The target was a PEP-CTERM sorting domain-containing protein from Accumulibacter sp.

Target sequence: MHSFASHRSRQESHMKIKMRFVAALGAAATCAIAQAAPINQVAYASLTGTQVVTFDDVAGGAAPGTNYNGVFVSSGASFAERFAGQTNTPSGGFDVLSGAPTASLSLAVGAPNQNLNVFINAGSQVLTGLGPSGFPDFNAIGEGSFAVLFSTDQSEFGFQLVGGNAGSATIDFFRRDGSLIDRIVVGGLADAFYGFSRDGGTFDIAGISIFNDDGAGIGFDNLKHDVKSDGTVPEPGTLLLVGAALASLAGRRRFFPS

Starting minibinder: EELEIDLTDKNTKPLIKLAGQFNVKAKQDGDIITIIFDNFFEAIRFIKTLARSSDEIRYKILSIEEFEDDEGKIKVRLKLKL

Structure prediction before any mutation:
């Protein structure tokens, strides 16, 4: 059983507390307050994985960058607005995700020009979700959600956040069958590195979705995870996609020697 | 005289005031305003705040460009046309 690693402690059960603790005389009756979280927020630097998504292997460029209306792959991780089965109900210009993903987690793209973009910020490519104002409107940049899907299950996840201005991000961790592991709300967003680990080190994180209400919108870089992902994930028409990929590979070896 | 600055309800004051709130300098040369930010997200936040806080100022974004300052830091130059 893990305590919240994000607080070295205060005491466990421990410090912020209040609620707790006067209410904590009742807390033994309501044990839920003391339960270890399925996902613990940790320092990004404490993550041990070597897999980092920098978005340097995809088109981006000077702001507003490159518009992605489809699923794209970067460093073996697959990206779109949300998971199939989730509903996007924008509020105040920001994507808001709700609902359970379908069994066999799969990505769903946003409406045209409302999916994702990548652009150079301070010399580095960053990912943002596009809100309902849509690419190339600067108002859309960073107001949309994104989802990342790995071909292999993970035990940790982290990212560098840019554009933080005291707002909040809602981060949902899902198993491959679409069930929720945990929802983490990170408030007081800043330009900082954020890390998360699965309680007990279990390898069952298949994907993560993130949406925010930070007034400037936010971007993401240096996504860290621990198990190599090769970009082969299910999506509608997966059989056709696999067949096309195999045919293309065969054709390249024999038909197009370039 | 052909400068499209509405001095009665859409002038440079709200834009200069907002730049002050962002702790950045705005420089005006005719109908062009230049503002330097530390990064693109600060420039985007400024544009979003401007768009949400006043419908009365008319402007066109001419460019948002990264550049390296004399200290080797990456900065962003926003140019607006009023």
């Amino acid at each position: 059983m893990h305590s919240f690693a994000s607080h070295r402690s205060r005491q466990e059960s421990h410090m912020k507390i209040k609620m707790r603790f006067v209410a904590a005389l009742g807390a033994a009756a309501t044990c839920a307050i003391a339960q270890a979280a399925p996902i613990n927020q940790v320092a990004y630097a404490s993550l041990t994985g070597t897999q980092v998504v920098t978005f340097d292997d995809v088109a981006g460029g000077a702001a507003p960058g490159t518009n992605y209306n489809g699923v794209f792959v970067s460093s073996g991780a697959s990206f779109a607005e949300r998971f199939a089965g989730q509903t996007n109900t924008p509020s105040g210009g920001f994507d808001v995700l709700s609902g359970a993903p379908t069994a066999s987690l799969s990505l769903a793209v946003g409406a045209p020009n409302q999916n994702l973009n990548v652009f150079i910020n301070a010399g580095s490519q960053v990912l943002t979700g596009l809100g309902p104002s849509g690419f190339p409107d600067f108002n859309a940049i960073g107001e949309g959600s994104f989802a990342v899907l790995f071909s292999t299950d993970q035990s940790e996840f982290g990212f560098q956040l840019v554009g933080g201005n005291a707002g909040s991000a809602t981060i949902d961790f899902f198993r491959r069958d679409g069930s929720l592991i945990d929802r983490i709300v990170v408030g007081g967003l800043a330009d900082a590195f954020y890390g998360f680990s699965r309680d007990g080190g279990t390898f069952d994180i298949a994907g993560i979705s993130i949406f925010n209400d930070d007034g400037a919108g936010i971007g993401f870089d240096n996504l860290k995870h621990d198990v190599k992902s090769d970009g082969t994930v299910p999506e509608p028409g997966t059989l056709l996609l696999v067949g096309a990929a195999l045919a293309s590979l065969a054709g390249r070896r024999r038909f197009f020697p370039s | 005289e052909e400068l499209e600055i509405d001095l009665t309800d859409k002038n440079t004051k709200p834009l200069i005031k907002l730049a002050g709130q962002f702790n950045v300098k705005a420089k005006q040369d005719g109908d062009i305003i230049t503002i330097i930010f530390d990064n693109f997200f600060e420039a985007i936040r400024f544009i979003k705040t401007l768009a949400r806080s006043s419908d009365e100022i008319r402007y066109k974004i001419l460019s948002i460009e990264e550049f390296e300052d004399d200290e080797g830091k990456i900065k962003v130059r926003l140019k607006l046309k009023l």

Nothing was measured; all structures and effects on binding were computed predictions.

The first step put serine in place of the binder's Phe40 and lysine in place of Arg58. Phe40, on helix 2, had rested against target Ala63 and Phe119; loop residue Arg58 had no lasting contact. The predicted effect on affinity was highly beneficial, and this variant became the reference. Ser40 hydrogen-bonded to the target's Ile120 backbone, the backbones of Ser40 and Phe41 bonded to target Asn121, and binder Ile44 and Ile64 reached target Phe119 and Ala63, respectively. The smaller residue probably let the helix settle closer, though neither substitution was tested alone.

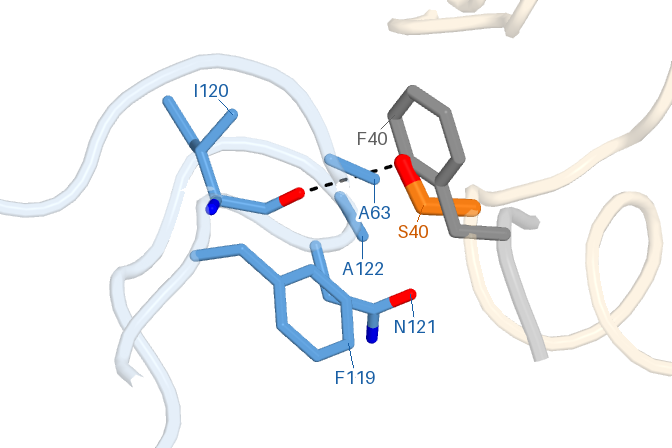
Serine (orange) in place of Phe40 (gray), with target Ala63, Phe119, Ile120 and Asn121 (blue). Each close-up shows one of several predicted models, with close polar atoms joined by dashes; the text follows the consensus of the predictions, so the two can differ.

Next came glutamine in place of Arg52 and phenylalanine in place of Ile64. Arg52, on helix 2, had formed a salt bridge with target Glu143 and bonded to the Gly215 backbone; Ile64, on strand 3, had touched target Ala63 and Phe138. Relative to the reference, the pair weakened the modelled association. Gln52 lost its hold, while Phe64 kept the same neighbours. Either lost charge or added bulk could have been responsible.

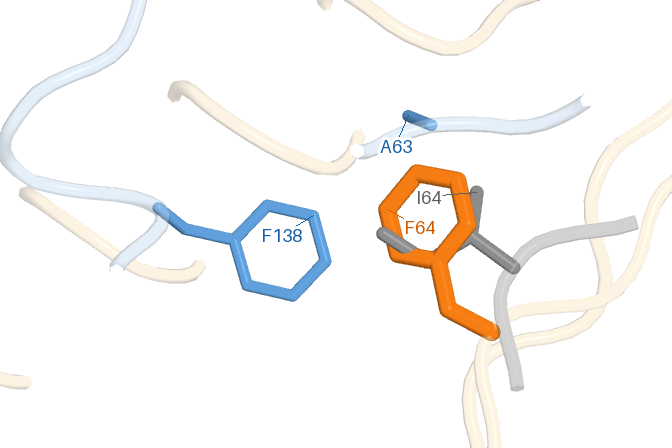
Phenylalanine in place of Ile64, beside target Ala63 and Phe138.

The third step put valine in place of Phe41, glutamate in place of Lys48, tyrosine in place of Ile61 and glutamine in place of Glu66. On helix 2, Phe41 had covered a target patch including Phe119, Val162 and Ile218, and Lys48 had paired with target Glu143. On strand 3, Ile61 had touched target Phe138, and Glu66 had bonded to the target backbone at Ala122 and Gly123. Affinity was estimated to be far below the reference's. No reliable binding arrangement emerged, though repulsion between Glu48 and target Glu143 was one plausible cause.

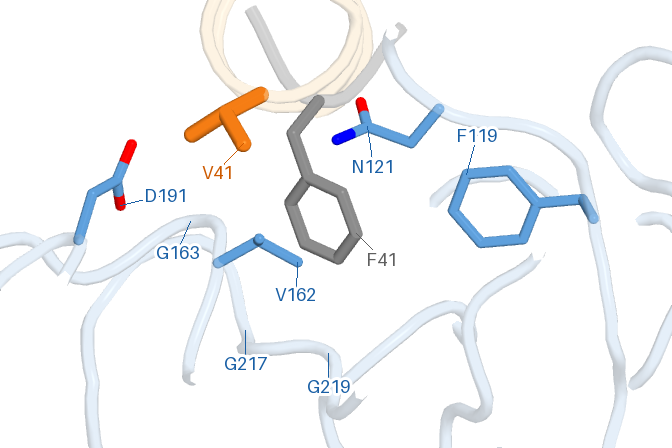
Valine in place of Phe41, overlaid on the reference pose near target Phe119, Asn121 and Val162.

Histidine in place of Phe41 was then combined with serine in place of Ile44. Both original helix residues had touched target Phe119, with Ile44 also meeting Phe138 and Ile141. The computed effect on affinity was severely detrimental. The binder could not be placed with confidence, perhaps because polar side chains suited this greasy surface poorly.

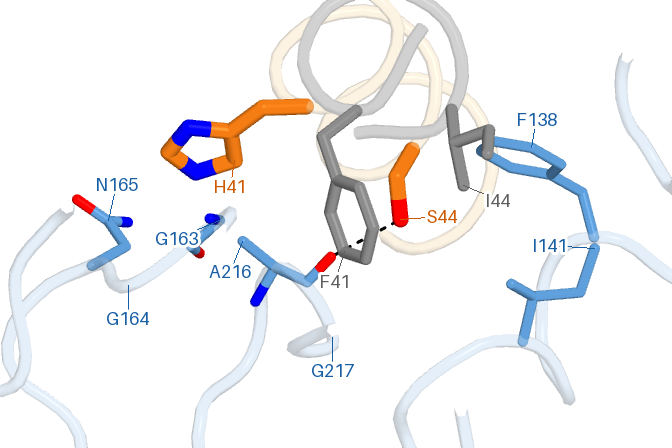
Histidine in place of Phe41 and serine in place of Ile44, near target Phe138, Ile141 and Gly163.

The fifth step altered helix 2 with glutamine in place of Ser40, tryptophan in place of Phe41, lysine in place of Ile44 and leucine in place of Lys48. The originals had spanned the target surface from Asn121 across Phe119 and Phe138 to Glu143. Relative to the reference, these substitutions greatly weakened the predicted association. Lys44 found target backbone partners, but Leu48 could not keep the salt bridge, and binder Arg52, Ile61 and Ile64 lost contacts. Larger residues at 40 and 41 may have shifted the helix.

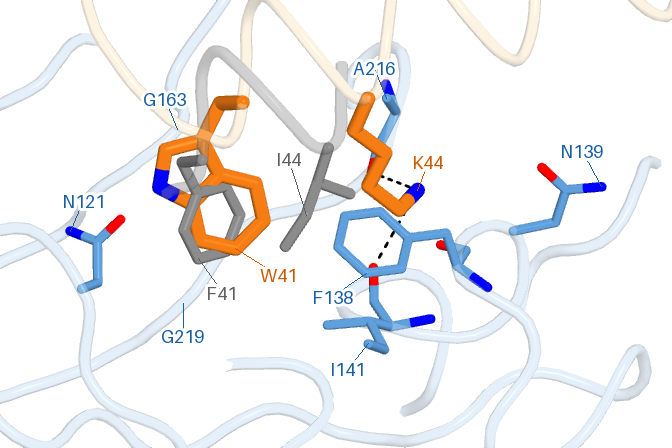
Tryptophan in place of Phe41 and lysine in place of Ile44, near target Asn121, Phe138 and Ile141.

Threonine in place of Lys48 followed, with tryptophan in place of Ile74. Besides its salt bridge, Lys48 had bonded to the target backbone at Ile141 and Ala216; Ile74, on strand 4, had touched target Ala122. Estimated affinity fell far below that of the reference. Thr48 reached only target Asn139, while Trp74 lay against target Ala122 and Gly123. Threonine probably lacked the necessary length and charge, although tryptophan may also have contributed.

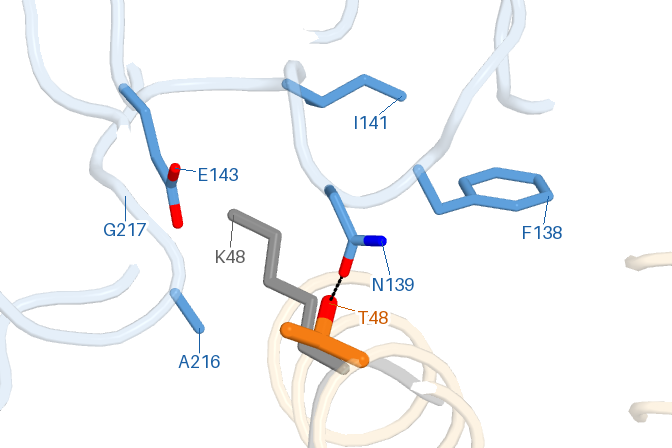
Threonine in place of Lys48, with target Asn139, Ile141, Glu143 and Ala216.

The seventh step put serine in place of Arg52 and alanine in place of Glu66. Arg52 had engaged target Glu143 and Gly215, and Glu66 the target's Ala122–Gly123 loop. The expected effect on affinity was strongly detrimental. Neither short replacement kept a stable contact, suggesting that the binder had lost support at separate parts of the interface.

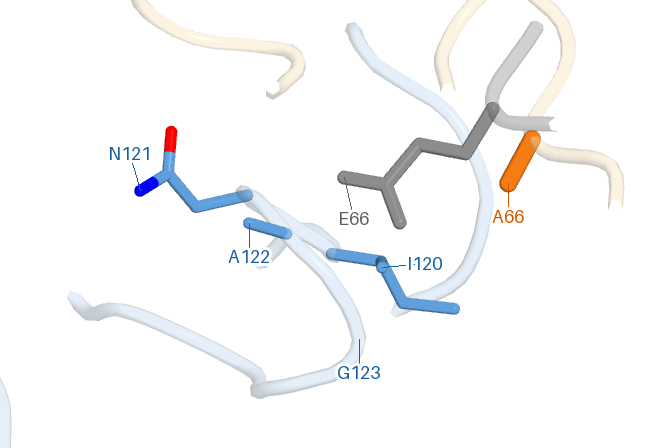
Alanine in place of Glu66, beside target Ile120 through Gly123.

Isoleucine in place of Phe41 was then paired with glutamine in place of Ile44. Phe41 had lain against target Val162 and Ile218, and Ile44 against target Phe138 and Ile141. Relative to the reference, the pair sharply weakened the modelled association. No dependable complex was obtained; a branched residue at 41 or a polar one at 44 may have spoiled the hydrophobic fit.

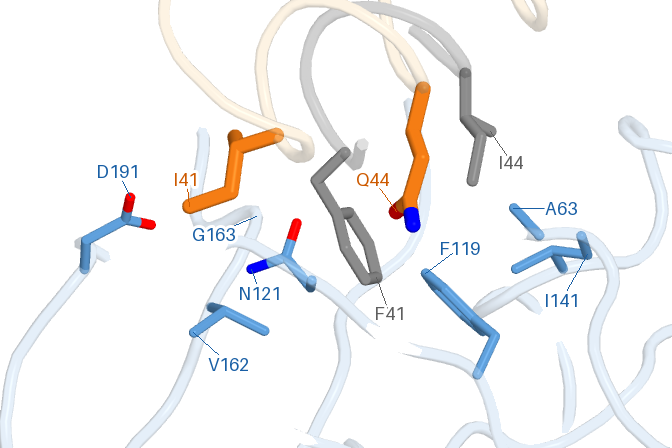
Isoleucine in place of Phe41 and glutamine in place of Ile44, overlaid on the reference pose near target Phe119, Ile141 and Val162.

The ninth step put valine in place of Ile64 and alanine in place of Glu66. These strand 3 residues had met target Ala63 and Phe138, and the target's Ala122–Gly123 loop, respectively. The variant's affinity was estimated to be much lower than the reference's. Val64 retained only Phe138, and Ala66 again let go of the loop. The recurrence suggested that Glu66's hydrogen bonds mattered, though it was never changed alone.

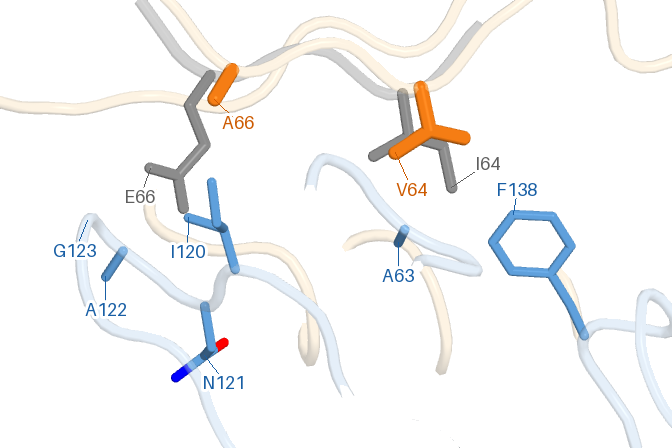
Valine in place of Ile64 and alanine in place of Glu66, with target Ala63, Ala122, Gly123 and Phe138.

Next were tyrosine in place of Asn39 and tryptophan in place of Lys48. Loop residue Asn39 had only grazed target Asn121 and Ala122, whereas Lys48 had bonded to target Ile141, Glu143 and Ala216. The predicted effect on affinity was heavily detrimental. The binder's position became uncertain, possibly because a bulky, neutral ring could not replace lysine's charged tip.

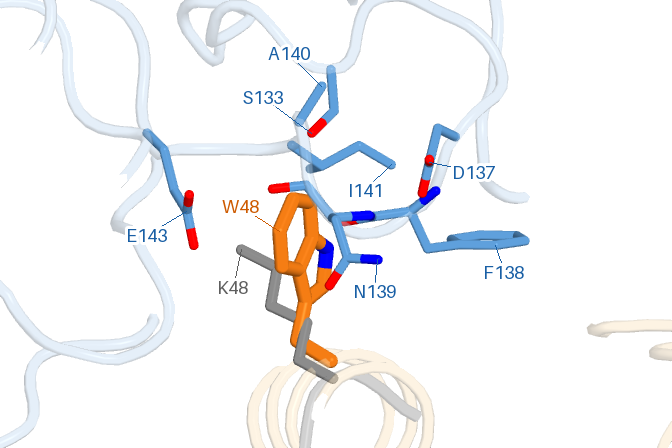
Tryptophan in place of Lys48, overlaid on the reference pose near target Phe138, Asn139 and Glu143.

The eleventh step put alanine in place of Ser40, phenylalanine in place of Ile47, isoleucine in place of Ala51 and alanine in place of Arg52, all on helix 2. On the target, Ser40 had bonded to Ile120, Ile47 had touched Phe138, Ala51 had brushed Asn139 and Arg52 had paired with Glu143. Relative to the reference, the set greatly weakened the computed association. Ala40 lacked the hydroxyl for the Ile120 bond, Phe47 and Ala52 made no lasting contact, and Ile51 remained marginal. Several losses may have added up.

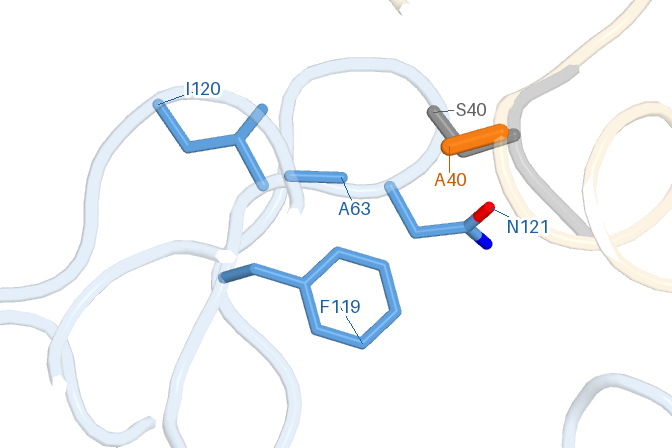
Alanine in place of Ser40, with the earlier binder overlaid on the new pose near target Phe119, Ile120 and Asn121.

The twelfth step put aspartate in place of Asn39, methionine in place of Phe41, tyrosine in place of Arg45 and aspartate in place of Glu56. Asn39 had skimmed target Asn121 and Ala122, Phe41 had covered the hydrophobic patch, and Arg45, on helix 2, had touched target Ala216; loop residue Glu56 had no regular partner. The predicted effect on affinity was beneficial, and all four substitutions entered the reference. Met41 kept most of the patch, and Tyr45 added packing and a hydrogen bond with target Asn165. Asp39 settled against Asn121 and Ala122 despite the like charge of target Asp191 nearby. Flexible, nonpolar methionine and tyrosine's new bond plausibly suited the site, but their contributions could not be separated.

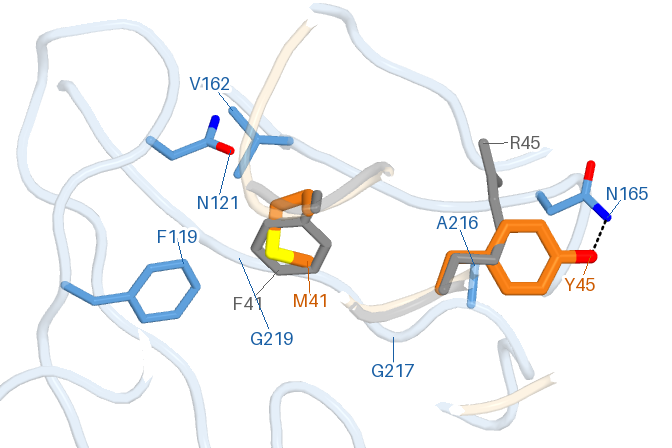
Methionine in place of Phe41 and tyrosine in place of Arg45, with target Phe119, Val162, Asn165 and Ala216.

Valine in place of Ile61 came next, with alanine in place of Val76. Ile61 had leaned on target Phe138; Val76, on strand 4, had no persistent target contact. Relative to the reference, the pair strengthened the predicted association and was carried forward. Val61 still met Phe138, Ala76 stayed unengaged, and binder Glu66 gained contact with target Asn121. These small differences did not clearly explain the gain.

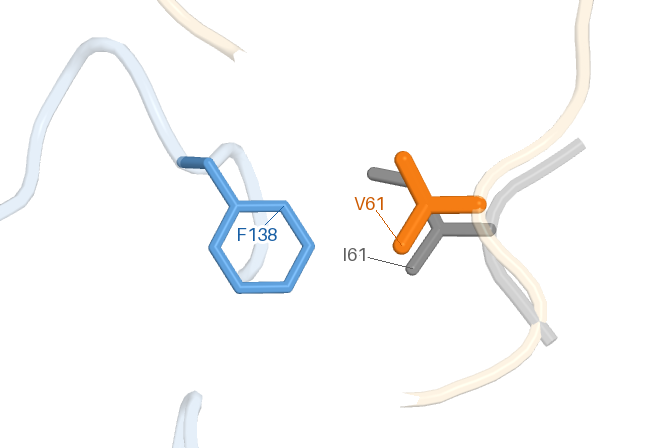
Valine in place of Ile61, beside target Phe138.

The fourteenth step put glutamine in place of Lys13, on helix 1, and leucine in place of Phe37, on strand 2. Neither original had consistently touched the target. Estimated affinity was close to that of the reference, which was retained. The replacements also stayed off the interface, the likely reason for the tolerance.

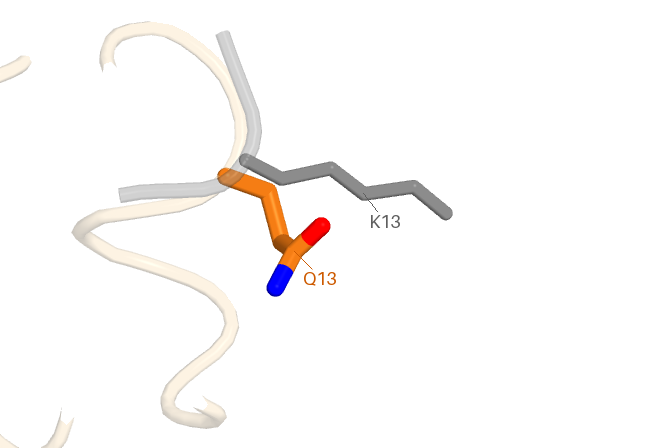
Glutamine in place of Lys13, with no target residue near enough to draw.

Lysine in place of Arg52 was then tried with arginine in place of Lys60. Arg52 had bonded to target Asn139, Glu143 and Gly215; Lys60, on strand 3, had no stable partner. Essentially no effect on affinity was expected, and the reference stood. Lys52 merely brushed Gly215, Arg60 stayed unengaged, and binder Lys48 lost contact with target Phe138. Positive charge at 52 may therefore have mattered more than arginine's particular bonds.

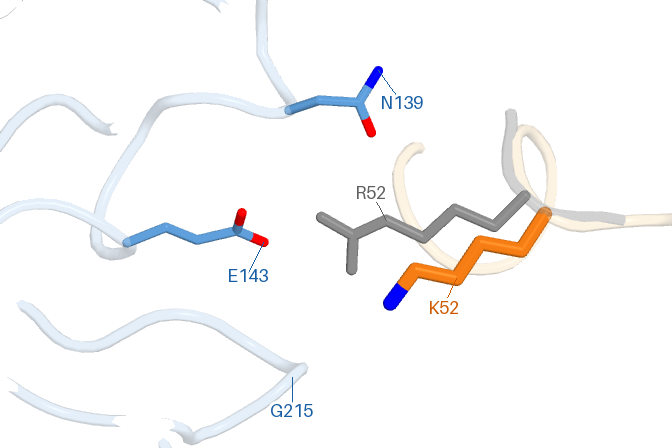
Lysine in place of Arg52, with target Asn139, Glu143 and Gly215.

The sixteenth step put asparagine in place of Gly20, on helix 1, and valine in place of Arg77, on strand 4. Neither had held a target contact. Relative to the reference, the pair left the modelled association about the same and was not adopted. The new residues likewise found no partners, probably explaining the result.

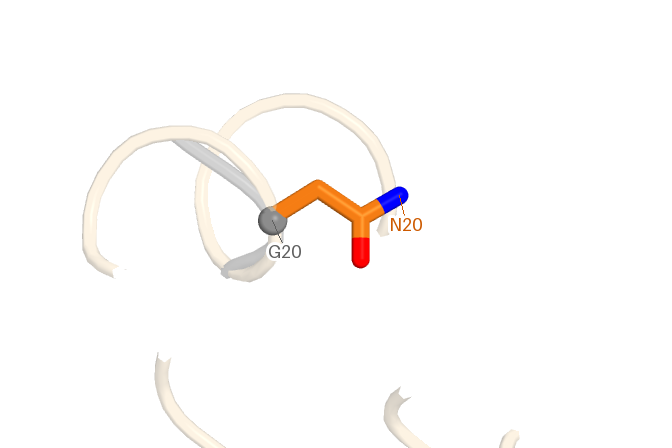
Asparagine in place of Gly20, with no target residue close enough to show.

The best design was the reference set at the thirteenth step, with a confidently modelled interface and predicted binding far better than the start's. It carried Asp39, Ser40, Met41, Tyr45, Asp56, Lys58, Val61 and Ala76.

Final sequence: EELEIDLTDKNTKPLIKLAGQFNVKAKQDGDIITIIFDDSMEAIYFIKTLARSSDDIKYKVLSIEEFEDDEGKIKARLKLKL

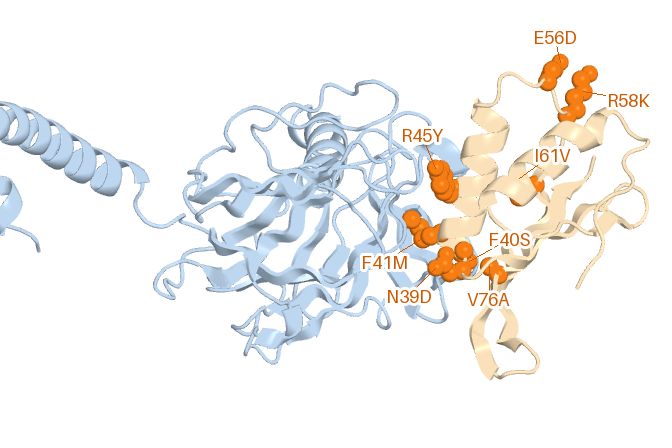
The final complex, with the target pale blue, the binder pale orange and side chains differing from the start as orange spheres.

Overall, the predictions favored an interface carried by binder helix 2 and strand 3. On the helix, that meant a small hydrogen-bonding residue at 40, methionine or phenylalanine at 41 against target Phe119, Val162 and Ile218, and aliphatic residues at 44 and 47 against target Phe138. The favored design also had tyrosine at 45 for target Asn165, lysine at 48 for target Glu143 and nearby backbone, and positive charge at 52. On the strand, it kept modest aliphatic residues at 61 and 64, and glutamate at 66 for the target's Ala122–Gly123 loop. Judging from combined substitutions, the predictions disfavored bulk at 40, valine, isoleucine, histidine or tryptophan at 41, polarity at 44, aromatics at 47, 61 or 64, and loss of the original charge at 48, 52 or 66.